# Editing a minibinder against CutA

The target is the divalent-cation tolerance protein CutA from a Gemmatimonadota bacterium.

Target sequence: MNEPNGAGFAEAGLIFVITTLADAAAGERLVHTLLDDGLIACGNLLPGMTSIYRWKGSIERADEVMVILKTRSSLADPLFSRIAELHPYEVPELVALPVAKVSHAYSAWVRQETNEVSS

Starting binder sequence: MVRIVNENKRQILLKIGEGIYLFVPKDKMTEENVRERLQRLKKHYGLTEEEVEEYVKEVMEVLKEWLKSQ

Modelled complex:
């Protein structure tokens, strides 16, 4: 009946995009712009992240904010282009993760809140 | 081929190359602003200066046609 279709899992077509910013204010500005563009349905800011990485032969440590962006797979390229334009880092972390399964209601909401791009 | 693929009240979204997209604010559709925005994409997509200038030219042509239709 209706409950399994409305509450079950649907084939995805969604992605999570991960990027990293220096602080919450930068993350909020990015997420607000991308929402305004219709490129994402949601942006999560996860503060309190410690990044440890090799840079120019040394191990570096920085406090950063992880940003998770939720959108449809078809918007990956325009989203990447927009983040590349807006992101303050010269080489930002910019990674798309495919969603293997998603609830029907959540998928519908993401599609409702994001733009279609004409071919 | 550069073409408009979406727009809202404030911005135009163009597809300019394979997997490359550009937003241009409707109140800043100048060659200078288009060039500046493309320069920001340069490193991410590995564009040369020559390629940036080619895109500037193509984008401006499309924007001029869009303006005539308004």
């Amino acid at each position: 009946m209706n409950e399994p279709n409305g509450a079950g899992f649907a084939e995805a077509g969604l992605i999570f995009v991960i990027t990293t910013l220096a602080d919450a204010a930068a993350g909020e500005r990015l997420v607000h712009t991308l929402l305004d563009d219709g490129l994402i349905a949601c942006g999560n800011l996860l503060p309190g992240m410690t990044s440890i990485y090799r840079w120019k032969g040394s191990i570096e440590r920085a406090d950063e904010v992880m940003v998770i962006l939720k959108t449809r797979s078809s918007l990956a390229d325009p989203l990447f282009s927009r983040i590349a334009e807006l992101h303050p880092y010269e080489v930002p972390e910019l990674v798309a993760l495919p969603v293997a399964k998603v609830s029907h209601a959540y998928s519908a909401w993401v599609r409702q809140e994001t733009n279609e791009v004409s071919s | 081929m550069v073409r408009i693929v979406n727009e809202n009240k404030r911005q135009i979204l163009l597809k300019i190359g394979e997997g490359i997209y550009l937003f241009v604010p409707k109140d800043k559709m100048t060659e200078e602003n288009v060039r500046e925005r493309l320069q920001r994409l340069k490193k991410h997509y590995g564009l040369t200066e020559e390629e940036v200038e080619e895109y500037v030219k193509e984008v401006m042509e499309v924007l001029k046609e869009w303006l005539k239709s308004q």

Nothing here is measured at the bench: the structures and all changes in binding are a model's predictions.

## Step 1: Phenylalanine 23 to tyrosine, tyrosine 45 to phenylalanine

With these binder edits, predicted binding is weaker than for the starting design, which remains the running best. Tyr23 keeps the old packing and adds a hydrogen bond to the target's Asp37 backbone. Phe45 still rests on target Ser81 but, lacking a hydroxyl, cannot hydrogen-bond to it. Either edit could be responsible.

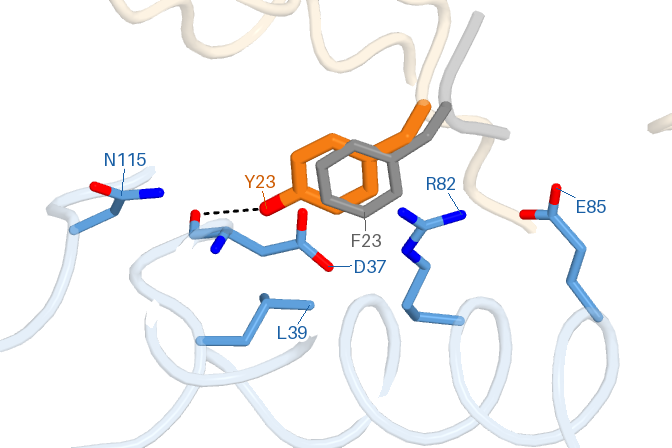
Phenylalanine 23 to tyrosine, with the old side chain gray, the new one orange, and target residues including Asp37, Leu39 and Arg82 blue. These views use one predicted model apiece and draw its polar contacts as dashes; some don't hold up in repeat predictions, and the text doesn't count them.

## Step 2: Leucine 13 to isoleucine

Isoleucine makes computed binding go up, and it is carried forward. Leu13 only grazes target Pro78 and Val117, whereas Ile13 packs against Val117. Binder Tyr21 now reaches Val117 too, although Phe23 loses its packing on target Asp37. Isoleucine branches nearer the backbone, which suits strands and may fit this nonpolar patch better.

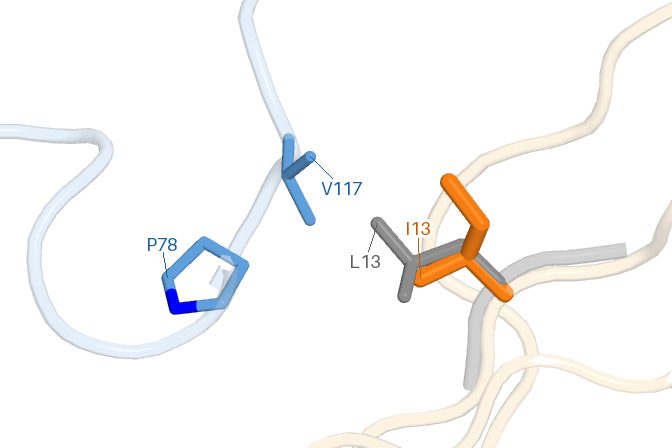
Leucine 13 to isoleucine, beside target Pro78 and Val117.

## Step 3: Arginine 10 to phenylalanine, phenylalanine 23 to tyrosine, arginine 40 to tyrosine

Predicted affinity is far lower than for the running best, and the binder cannot be placed reliably. Before the edits, its Arg10 and Arg40 form salt bridges with target Asp37 and Glu85, respectively. Neutral rings cannot replace those charges, which may explain part of the loss.

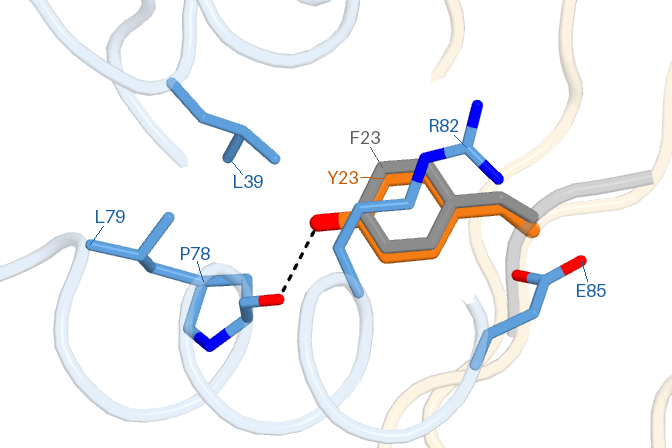
Phenylalanine 23 to tyrosine, near target Leu39, Pro78 and Arg82.

## Step 4: Glutamine 11 to tyrosine, isoleucine 20 to valine, tyrosine 45 to phenylalanine

Together these edits send computed binding sharply down. Binder Gln11 hydrogen-bonds to target Asp37 and Arg82, while Tyr11 engages only Arg82. Phe45 again gives up the hydrogen bonds to target Ser81, and position 20 stays marginal. The lost polar contacts are a likely cause, though no edit is isolated.

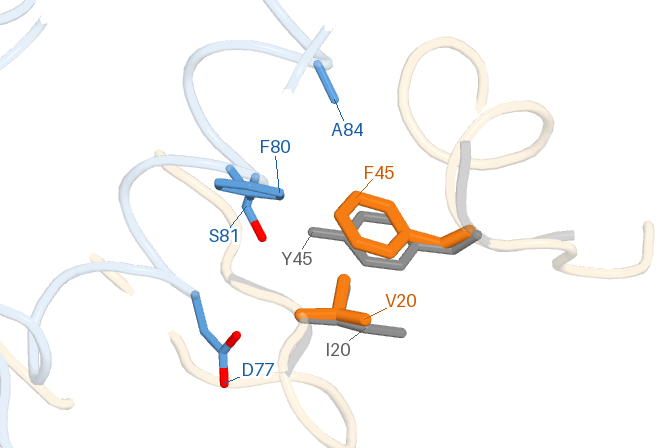
Tyrosine 45 to phenylalanine and isoleucine 20 to valine, around target Asp77, Phe80, Ser81 and Ala84.

## Step 5: Valine 5 to leucine, tyrosine 21 to glutamate, histidine 44 to glutamate

Predicted binding is much weaker, with no trustworthy arrangement of the complex. In the running best, Val5 pairs its backbone with target Ser118, Tyr21 covers target Asp77, Pro78 and Val117, and His44 leans on target Ala84. Glutamate at 21 removes a broad ring and might also repel Asp77.

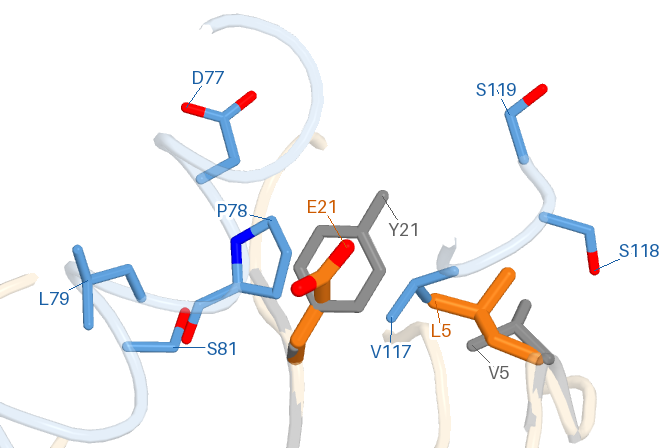
Tyrosine 21 to glutamate and valine 5 to leucine, overlaid on the earlier pose near target Asp77, Pro78, Val117 and Ser118.

## Step 6: Phenylalanine 23 to tyrosine

When this edit comes alone, predicted affinity is lower. The ring trades packing on target Pro78 for Asp37. Binder Gln11 loses its hydrogen bonds to target Asp37 and Arg82, and Val5 loses part of its bonding to target Ser118. Making room for even a hydroxyl seems to disturb other contacts, so this edit may also have contributed in steps 1 and 3.

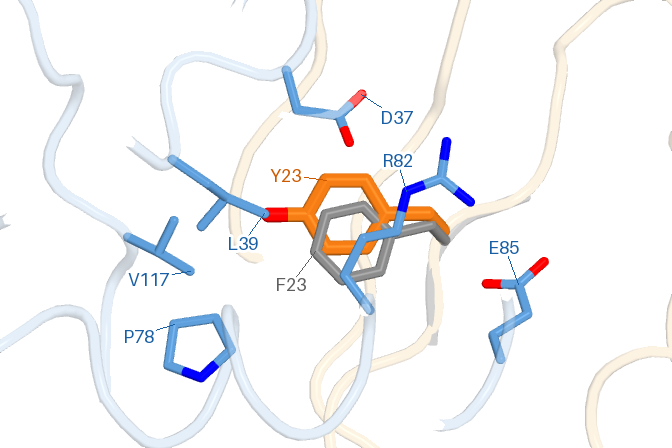
Phenylalanine 23 to tyrosine, among target Asp37, Leu39, Pro78 and Arg82.

## Step 7: Glutamine 11 to glutamate, arginine 37 to histidine, arginine 40 to alanine

Computed binding goes down with this combination. Binder Glu11 forms a salt bridge with target Arg82 but sits near the target's negative Asp37. His37 and Ala40 still touch target Glu85, the histidine with a hydrogen bond, but the arginines' salt bridges are gone. The new attraction apparently fails to cover these costs.

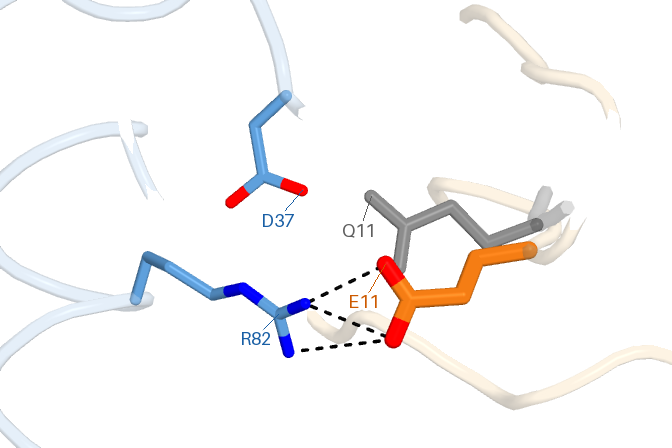
Glutamine 11 to glutamate, with target Asp37 and Arg82.

## Step 8: Asparagine 8 to tyrosine

Tyrosine here gives weaker predicted binding. Binder Asn8 hardly reaches target Asp36 and Asp37, whereas Tyr8 lies against Asp37 and Asn115. The contacts do not explain the decline, a reminder that added packing guarantees nothing.

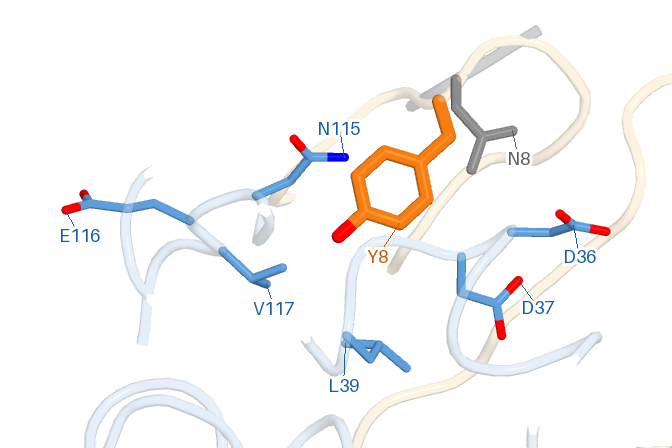
Asparagine 8 to tyrosine, near target Asp36, Asp37 and Asn115.

## Step 9: Isoleucine 13 to glycine, glycine 19 to serine, phenylalanine 23 to valine

The result is much lower predicted affinity and an uncertain placement. Glycine deletes the side chain that meets target Val117, and valine replaces the ring lying across target Leu39, Pro78 and Arg82. Losing this nonpolar bulk plausibly matters more than the edit at the binder's peripheral position 19.

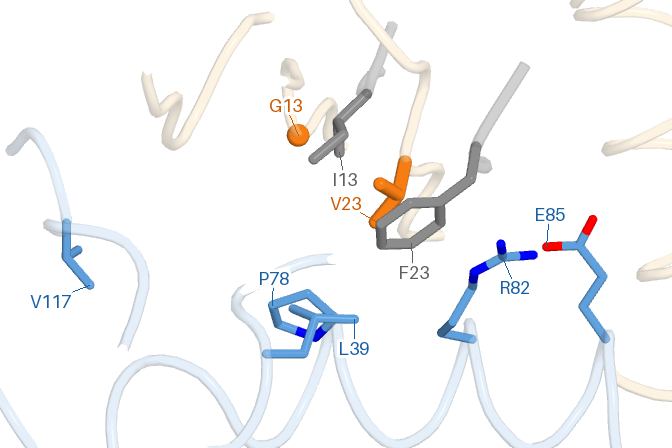
Phenylalanine 23 to valine and isoleucine 13 to glycine, facing target Leu39, Pro78, Arg82 and Val117.

## Step 10: Glycine 19 to serine, arginine 37 to valine

Predicted binding is stronger, and both edits join Ile13 in the running best. Ser19, like the glycine, only skims the target. Binder Arg37 has a salt bridge with target Glu85 but lies near the target's positive Arg82; Val37 simply packs against Glu85. Binder Arg40 gains a hydrogen bond to the Glu85 backbone, while Tyr45 loses its bond to the target's Ser81 backbone. Relief of repulsion is a reasonable inference, although it is not enough in step 7, where other edits accompany the loss of Arg37.

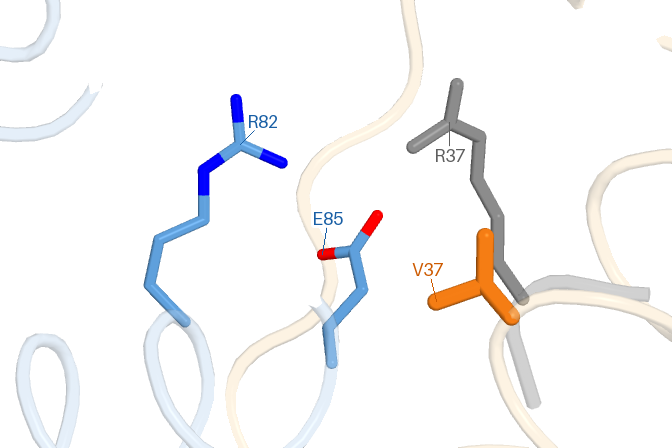
Arginine 37 to valine, beside target Arg82 and Glu85.

## Step 11: Tyrosine 45 to lysine

With lysine, computed binding goes down steeply, and the model settles on no dependable pose. Binder Tyr45 both packs against and hydrogen-bonds to target Ser81. A flexible, charged chain is probably a poor substitute for a rigid ring holding a hydroxyl in place.

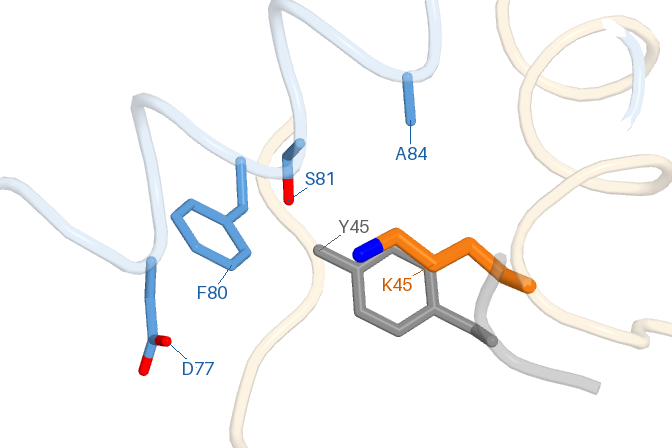
Tyrosine 45 to lysine, near target Asp77, Phe80, Ser81 and Ala84.

## Step 12: Isoleucine 20 to leucine, tyrosine 21 to histidine

For this pair, predicted affinity is far lower, leaving the new contacts unclear. Binder Ile20 scarcely meets the target, so suspicion falls on position 21, where a smaller, more polar ring may cover target Pro78 and Val117 poorly. Leu20 could also disturb the binder's own loop.

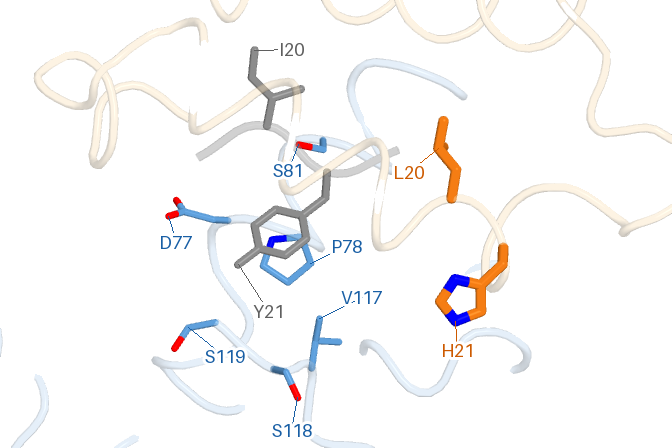
Tyrosine 21 to histidine and isoleucine 20 to leucine, overlaid on the earlier pose by target Asp77, Pro78, Ser81 and Val117.

## Step 13: Leucine 41 to asparagine, histidine 44 to tyrosine

These edits leave predicted binding much weaker. Binder Leu41 sits against Ser81, Ala84 and Glu85 on the target's helix, which the polar Asn41 only brushes. Tyr44 adds packing on target Phe80 and Leu94, and binder Phe23 picks up contacts with Glu85, but these gains do not appear to compensate.

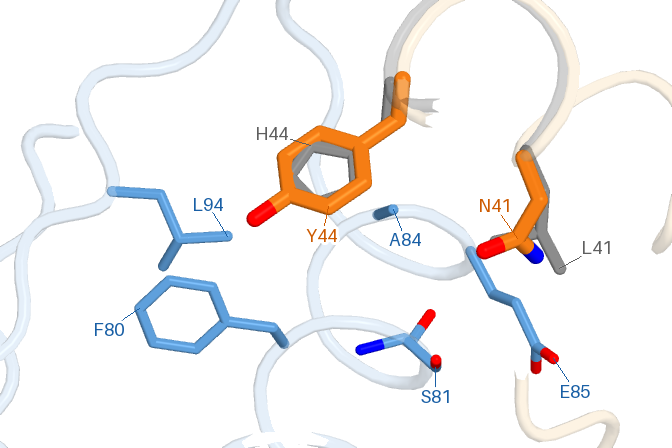
Histidine 44 to tyrosine and leucine 41 to asparagine, with target Phe80, Ser81, Ala84, Glu85 and Leu94.

## Step 14: Glycine 17 to serine, lysine 43 to arginine, histidine 44 to valine

Predicted affinity is higher, and all three edits enter the running best. Arg43 keeps the lysine's packing on target Glu90 and adds hydrogen bonds to the backbones of Ala84, His87, Tyr89 and Glu90. Arginine's broad guanidinium group can donate to several carbonyls at once, which suits the end of a helix and the loop beyond it.

Val44 retains contact with target Ala84 and adds Pro92, while binder Tyr45 regains its bond to the target's Ser81 backbone. Ser17 makes no lasting contact. Arg43 offers the most visible explanation, but the credit belongs to the set.

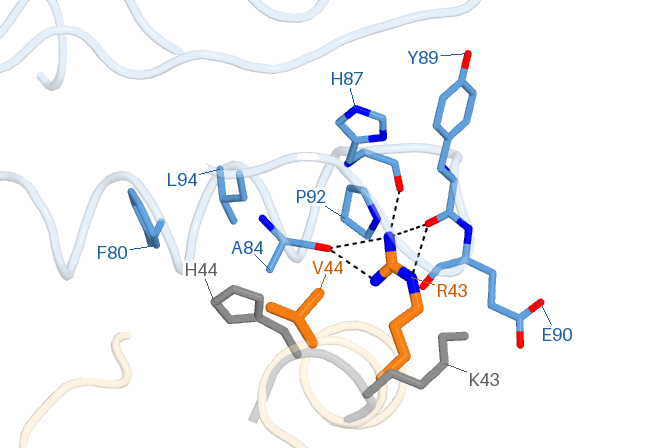
Lysine 43 to arginine and histidine 44 to valine, against target Ala84, His87, Tyr89, Glu90 and Pro92.

## Step 15: Arginine 10 to asparagine, tyrosine 21 to phenylalanine, arginine 40 to threonine

Here computed binding goes down. Binder Phe21 preserves the tyrosine's contacts, and position 10 has little contact to lose. The short Thr40, however, drops the hydrogen bonds to the backbones of target Glu85 and His87, and binder Arg43 loses its bond to target Ala84. Those losses seem the likelier cause.

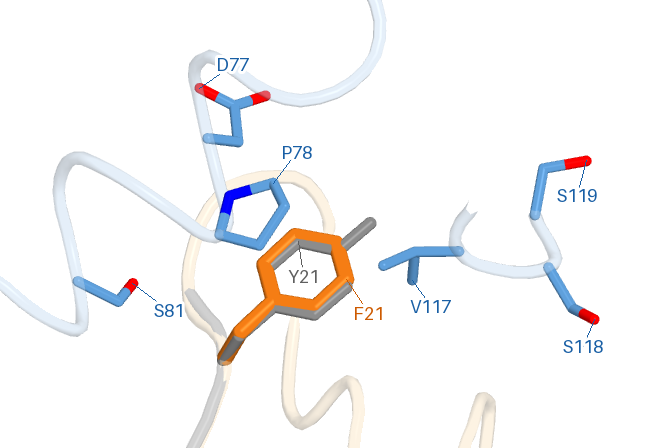
Tyrosine 21 to phenylalanine, near target Asp77, Pro78, Ser81 and Val117.

## Step 16: Valine 44 to tyrosine

Predicted binding is weaker with tyrosine. The ring keeps contact with target Ala84 but exchanges Pro92 for Leu94, and binder Arg43 loses its hydrogen bond to the Ala84 backbone. A bulky side chain here may nudge its neighbor out of position.

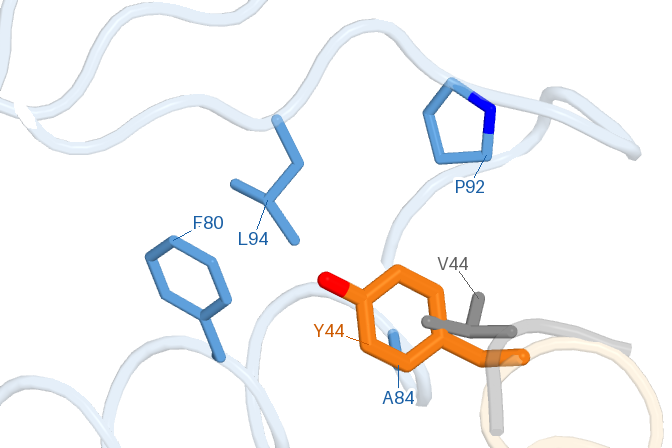
Valine 44 to tyrosine, among target Phe80, Ala84, Pro92 and Leu94.

## Step 17: Serine 19 to lysine

Lysine leaves predicted affinity essentially unchanged, so the running best keeps Ser19. The longer chain packs against target Asp77, which serine only grazes, but forms no salt bridge. This position at the rim seems to matter little.

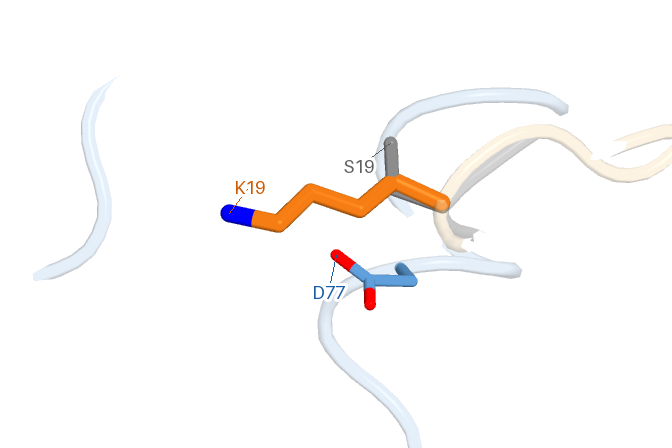
Serine 19 to lysine, beside target Asp77.

## The resulting design

The overall best is the design from step 14, with much stronger predicted binding than the start and a confidently modelled interface. It carries leucine 13 to isoleucine, glycine 17 to serine, glycine 19 to serine, arginine 37 to valine, lysine 43 to arginine and histidine 44 to valine.

Final binder sequence: MVRIVNENKRQIILKISESIYLFVPKDKMTEENVREVLQRLKRVYGLTEEEVEEYVKEVMEVLKEWLKSQ

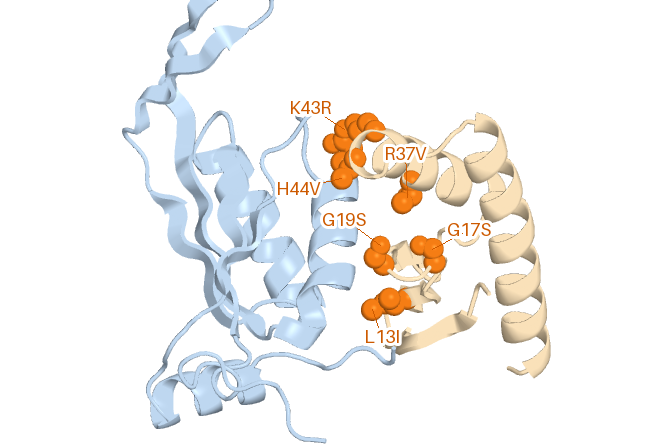
The final complex, with the target pale blue, the binder pale orange and side chains that differ from the start as orange spheres.

## What CutA wants from a binder

On the binder's strands, the predictions favor nonpolar cover for target Leu39, Pro78 and Val117: isoleucine at 13, a tyrosine-sized ring at 21 and phenylalanine at 23. Binder Val5 pairs with the backbone of target Ser118, and neutral Gln11 links the target's oppositely charged Asp37 and Arg82.

On the binder's helix, they favor leucine at 41 and tyrosine at 45 around target Ser81, compact valines at 37 and 44, and arginines at 40 and 43 to reach the target's backbone between Ala84 and Glu90. Several of these preferences rest on combined edits and remain inferences.

The predictions argue against tyrosine at binder positions 8, 23 and 44, and against lysine at 45. More tentatively, they discourage shrinking the main packing residues at 13, 21, 23 and 41 or making them more polar, and placing a charge where its salt bridge also brings it near a like charge.